The target is a colicin/pyocin immunity protein, or one domain of it: MSKKLSKEELIELVNKICNPKLSDEEVSEYIDILEDNVPHPAPSYLIFWNDEDLSPKEVVKISLAYKEEK

The starting binder is a 124-residue nanobody: DVQLVESGGGLVQPGGSLRLSCAASGFTSSIKAMGWFRQAPGKEREFIGAILIGLGIIYYAVSEKGRFTISRDNSKNTLYLQMNSLRPEDTAVYYCAASLTRTNVRLESKYDYWGQGTLVTVSS

The site takes in two stretches of target helix and loop. One includes Cys18, Pro20 and Asp24, while the other holds the aromatic Tyr45, Phe48 and Trp49, followed by the acidic Asp51 and Asp53. All structures and binding effects here are predictions and may be mistaken. Numbering is sequential along each chain, and every swap is made in the binder, starting from the working design, meaning the best so far.

In CDR3, Val105 makes a backbone hydrogen bond with target Phe48, and Leu107 rests against target Asp53. Is p.Val105Trp with p.Leu107Trp an upgrade for binding?

No, it is a predicted downgrade, and the starting design stays. The mutant has no reliable modelled position. Two bulky rings may crowd the loop, but neither can be blamed individually.

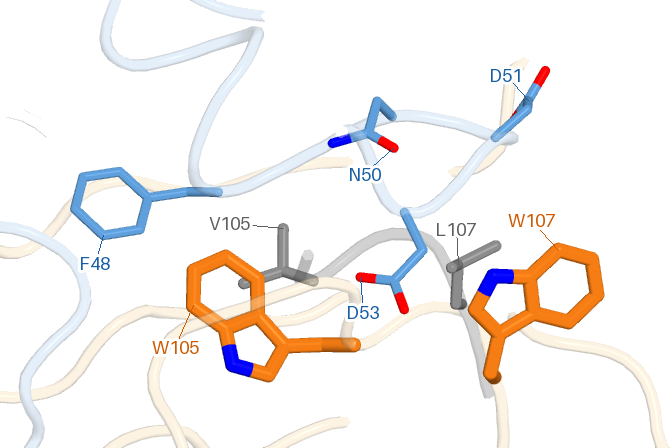
Swaps p.Val105Trp and p.Leu107Trp, with old side chains gray, new ones orange, and target Phe48, Asn50, Asp51 and Asp53 blue. Dashes in these pictures mark polar contacts in a single prediction; only those that persist from model to model count as bonds in the text.

Arg106 in CDR3 lies against target Trp49 and forms a salt bridge with Asp51. How would you characterise the outcome of p.Arg106Asn?

Predicted binding is about unchanged, so arginine stays. Asparagine still meets Trp49 and hydrogen-bonds to target Asp51 and the Asn50 backbone, which may offset the lost salt bridge.

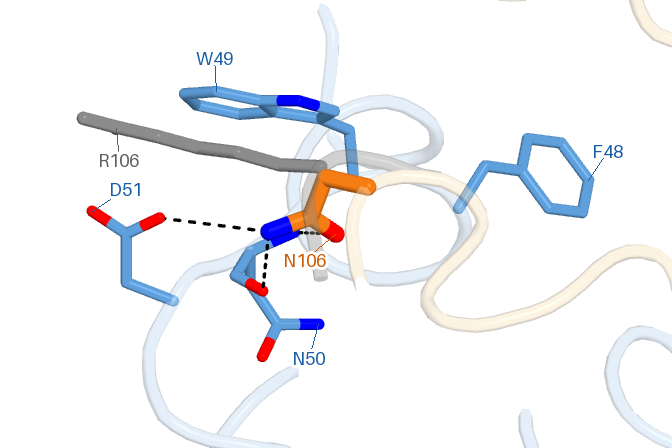
Swap p.Arg106Asn beside target Trp49, Asn50 and Asp51.

Asn104 in CDR3 touches target Phe48 and Asn50 and hydrogen-bonds to the backbones of Asn50 and Glu52. Does the p.Asn104Ser mutant outperform the working design?

Yes, by a wide predicted margin, and it becomes the working design. Ser104 pairs backbone to backbone with target Ile47 and Phe48 and hydrogen-bonds to Asn50 and Asp53. Elsewhere, binder Lys32 gains a bond to target Pro20. The shorter polar side chain probably lets the loop sit closer.

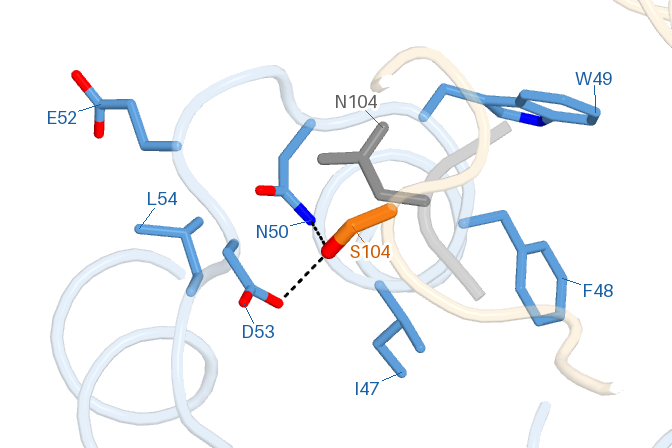
Swap p.Asn104Ser among target Ile47, Phe48, Asn50 and Asp53.

Tyr59 in CDR2 hydrogen-bonds to target Tyr45 and leans on both Tyr45 and Trp49, while Ser104 makes the bonds just described. How would binding shift with p.Tyr59Leu and p.Ser104Asn together?

It is predicted to weaken greatly, and both swaps are dropped. No dependable complex emerges. Undoing the serine probably costs something, but this pair cannot separate the two effects.

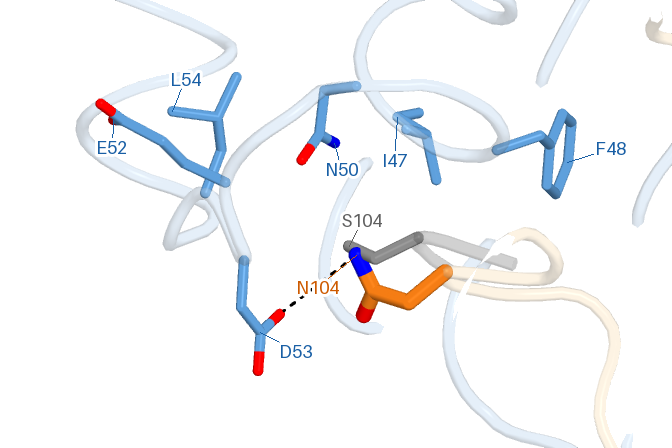
Swap p.Ser104Asn near target Ile47, Phe48, Asn50 and Asp53.

Does binding get worse or better with p.Tyr59Leu alone, which replaces the ring beside target Tyr45 and Trp49 but keeps binder Ser104?

Much worse, by prediction, so tyrosine stays. The mutant cannot be placed with confidence. Leucine is hydrophobic but lacks tyrosine's flat ring and hydroxyl, and this aromatic patch seems to need one or both.

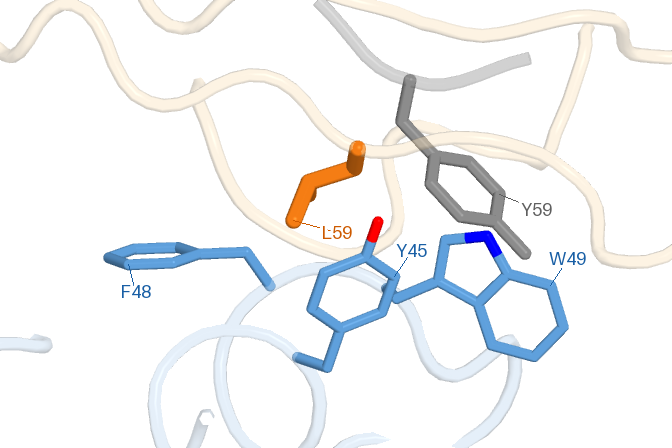
Swap p.Tyr59Leu beside target Tyr45, Phe48 and Trp49.

Leu100 in CDR3 only grazes target Pro20. Is p.Leu100Met an upgrade?

No, it is computed to be a sideways move, and leucine remains. Methionine makes equally faint contact with Pro20, so exchanging these similar nonpolar side chains probably alters little at the interface.

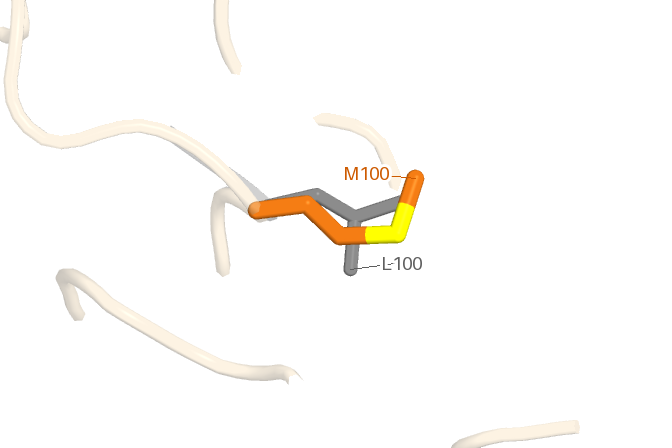
Swap p.Leu100Met, with no target residue close enough to draw.

In the working design, Arg106 rests against target Trp49. What is the binding outcome of p.Arg106Gly?

Predicted binding is severely impaired, and arginine is kept. There is no trustworthy arrangement to inspect. Since asparagine is tolerated in an earlier background, the likelier problem is lost packing or a floppier loop rather than lost charge alone.

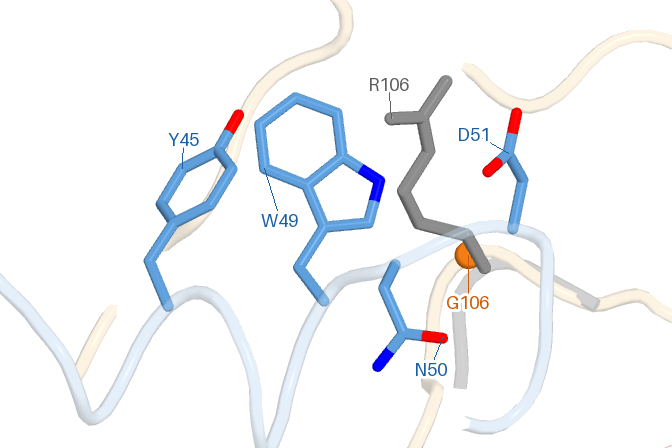
Swap p.Arg106Gly near target Tyr45, Trp49, Asn50 and Asp51.

Binder Val105 now touches target Trp49 as well as pairing with the Phe48 backbone. Does the p.Val105Ile mutant outperform the working design?

No, it is predicted to underperform, so valine stays. Isoleucine keeps both contacts, and binder Arg106 gains contact with target Asp51, but binder Lys32 loses its bond to target Pro20. The extra bulk may nudge the nanobody out of position.

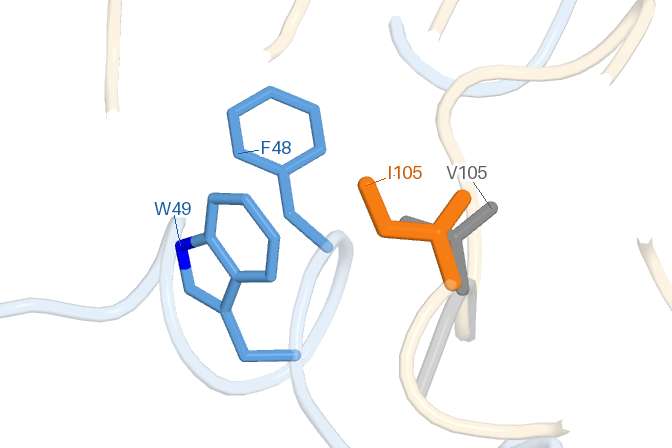
Swap p.Val105Ile beside target Phe48 and Trp49.

In CDR2, Ile53 just brushes target Asp24, while Leu55 sits against Asp24 and Phe48. How would binding shift if the binder took on p.Ile53Lys and p.Leu55Tyr?

It is expected to weaken sharply, and neither swap is kept. The mutant's position is uncertain. Lysine might seem suited to a nearby aspartate, and tyrosine might be too large for leucine's space, but their separate effects are unknown.

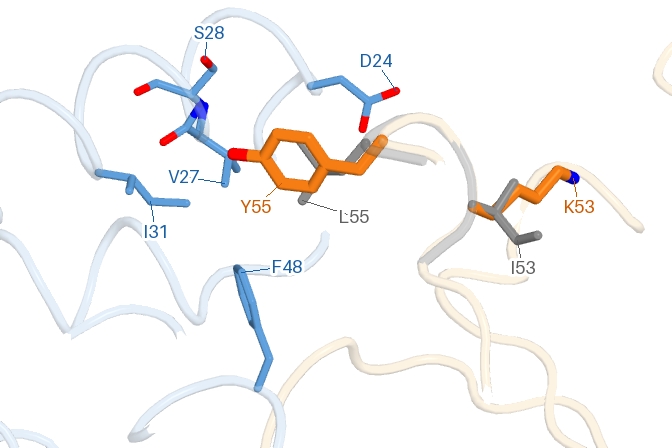
Swaps p.Ile53Lys and p.Leu55Tyr near target Asp24, Val27, Ser28 and Phe48.

Arg102 in CDR3 forms a salt bridge with target Asp24, hydrogen-bonds to the Asn19 backbone and touches Val27 and Phe48. Can you tell whether binding gets worse or better with p.Arg102Phe?

Far worse, the prediction says, and arginine remains. Phenylalanine nestles against target Ile17, Cys18 and Phe48 but makes neither polar link. Nonpolar contact apparently cannot replace the charge and hydrogen bonding here.

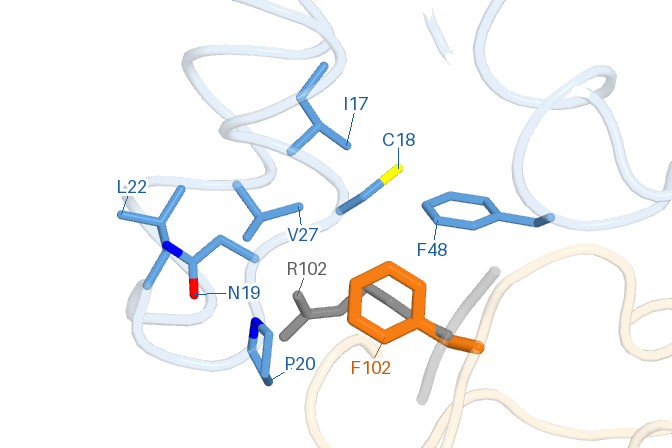
Swap p.Arg102Phe among target Ile17, Cys18, Asn19 and Phe48.

In CDR2, Ala50 meets target Trp49, and Gly54 scarcely reaches target Asp24. Is p.Ala50Gly with p.Gly54His an upgrade?

No, it is a modelled downgrade, and the pair is set aside. His54 rests on Asp24 and framework Phe47 gains contact with Trp49, but Gly50 hardly reaches that ring. Losing alanine's methyl group or the backbone freedom of Gly54 could be responsible.

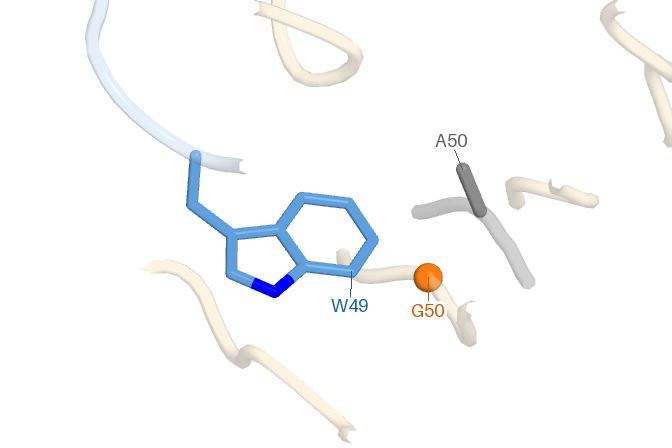
Swap p.Ala50Gly beside target Trp49.

Lys32 in CDR1 lies against target Pro20 and hydrogen-bonds to its backbone. How would you characterise the outcome of p.Lys32Arg?

Predicted binding improves, and Arg32 joins the working design. It makes the same contacts, so these do not explain the gain. Its broad guanidinium group may offer the backbone carbonyl better bonding geometry.

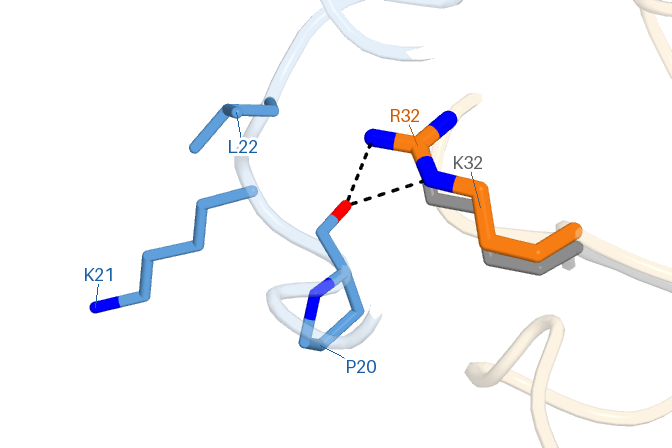
Swap p.Lys32Arg near target Pro20, Lys21 and Leu22.

Ile57 in CDR2 touches target Trp49, and Thr103 in CDR3 touches target Cys18. Does the mutant with p.Ile57Tyr and p.Thr103Val outperform the working design?

Yes, it is predicted to, and both swaps are carried forward. Tyr57 lies against target Phe48 instead of Trp49, while Val103 stays on Cys18. Contact between aromatic rings, a less polar neighbour for cysteine, or both may help.

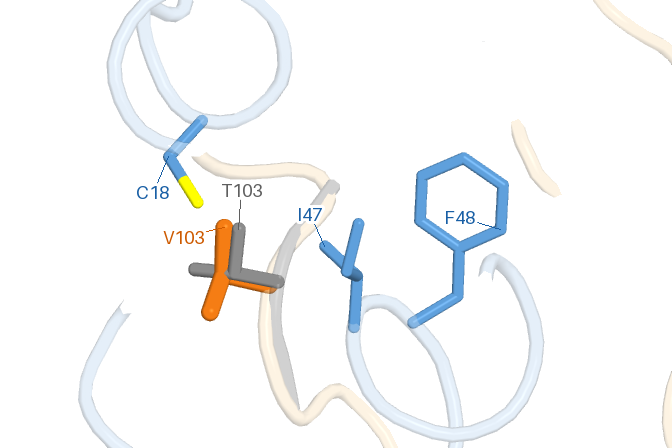
Swap p.Thr103Val beside target Cys18, Ile47 and Phe48.

Binder Arg32 donates a hydrogen bond to the backbone of target Pro20. How would binding shift with p.Arg32Ser?

It is predicted to weaken, so arginine stays. Serine only skims Pro20 and is probably too short to make the bond. Binder Arg102 also loses its links to target Leu22 and Asp24, bonding to the Ile17 backbone instead.

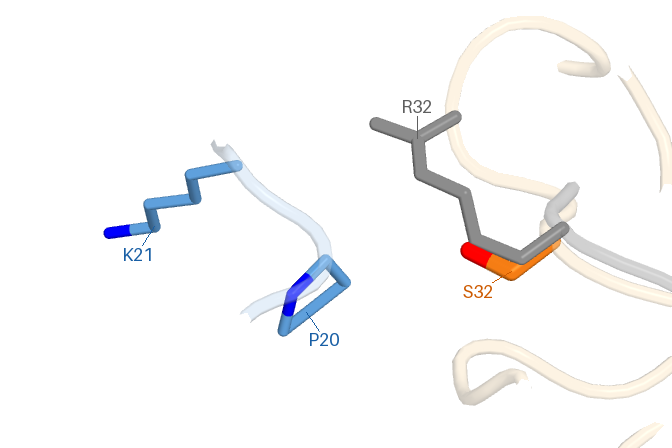
Swap p.Arg32Ser near target Pro20 and Lys21.

Does binding get worse or better when p.Arg32Val replaces that same hydrogen-bond partner of target Pro20?

Worse, according to the prediction, and Arg32 is retained. Valine presses against Pro20 without the hydrogen bond, and binder Arg102 changes partners just as it does with serine. Together, the variants suggest that position 32 benefits from a long, positively charged donor.

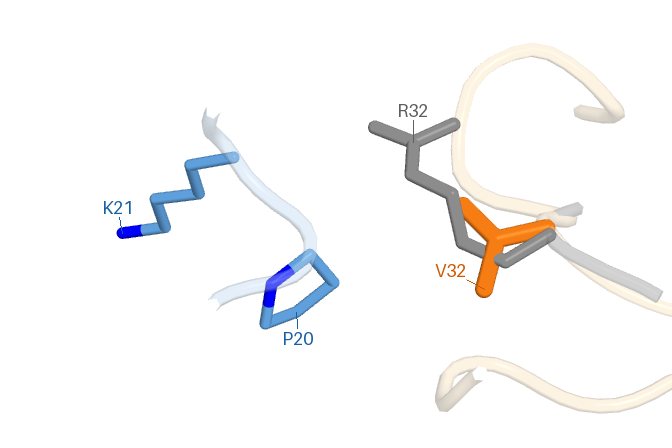
Swap p.Arg32Val near target Pro20 and Lys21.

Leu52 in CDR2 sits against target Phe48 and Trp49. Is p.Leu52Phe an upgrade?

No, it is a large predicted downgrade, and leucine stays. Phenylalanine touches the same residues, so the contacts leave the drop unexplained. A rigid ring may fit this space less well.

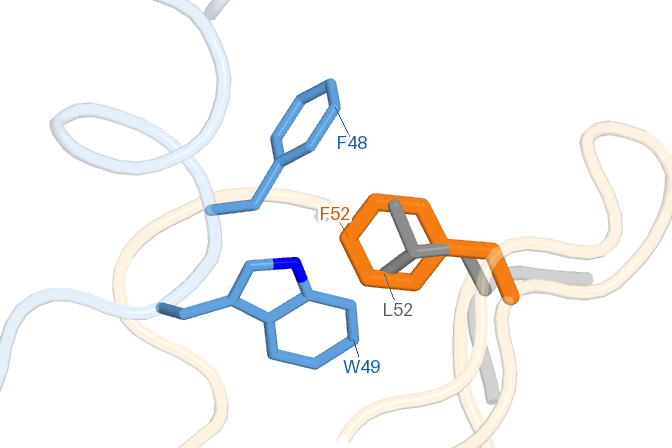
Swap p.Leu52Phe beside target Phe48 and Trp49.

The best design overall carries p.Lys32Arg, p.Ile57Tyr, p.Thr103Val and p.Asn104Ser. It has a confidently modelled interface and is predicted to bind far better than the start: DVQLVESGGGLVQPGGSLRLSCAASGFTSSIRAMGWFRQAPGKEREFIGAILIGLGYIYYAVSEKGRFTISRDNSKNTLYLQMNSLRPEDTAVYYCAASLTRVSVRLESKYDYWGQGTLVTVSS

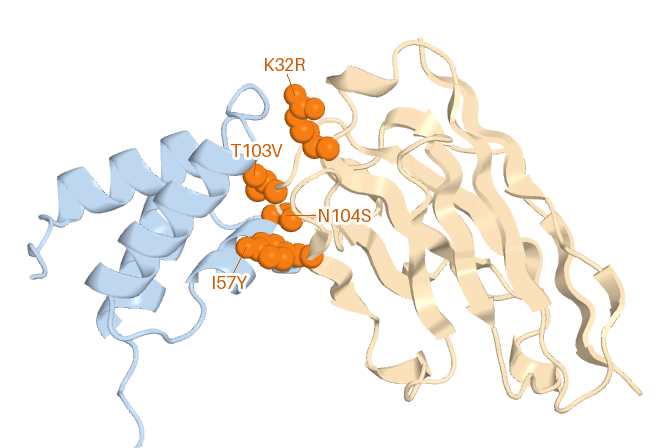
The whole final complex, with the target pale blue, the binder pale orange and the side chains that differ from the start as orange spheres.

The predictions favor a binder whose CDR3 pairs with the target backbone at Ile47 and Phe48, using a small polar serine at 104 and a compact valine at 105. They favor arginine at binder positions 32 and 102, reaching the target's Pro20 backbone and Asp24 respectively. Binder position 106 appears to need a side chain against target Trp49, with arginine or asparagine serving. Binder Leu107 and Lys110 meet the target's acidic loop, though neither is tested alone.

Around the target's aromatic patch, the favored CDR2 has Ala50, Leu52, Leu55 and Tyr59, with Tyr57 supported only in company with Val103 in CDR3. The predictions argue against extra bulk at binder positions 52 and 105, glycine at 106, leucine at 59, short side chains at 32, and trading the polar contacts of Arg102 for a nonpolar ring.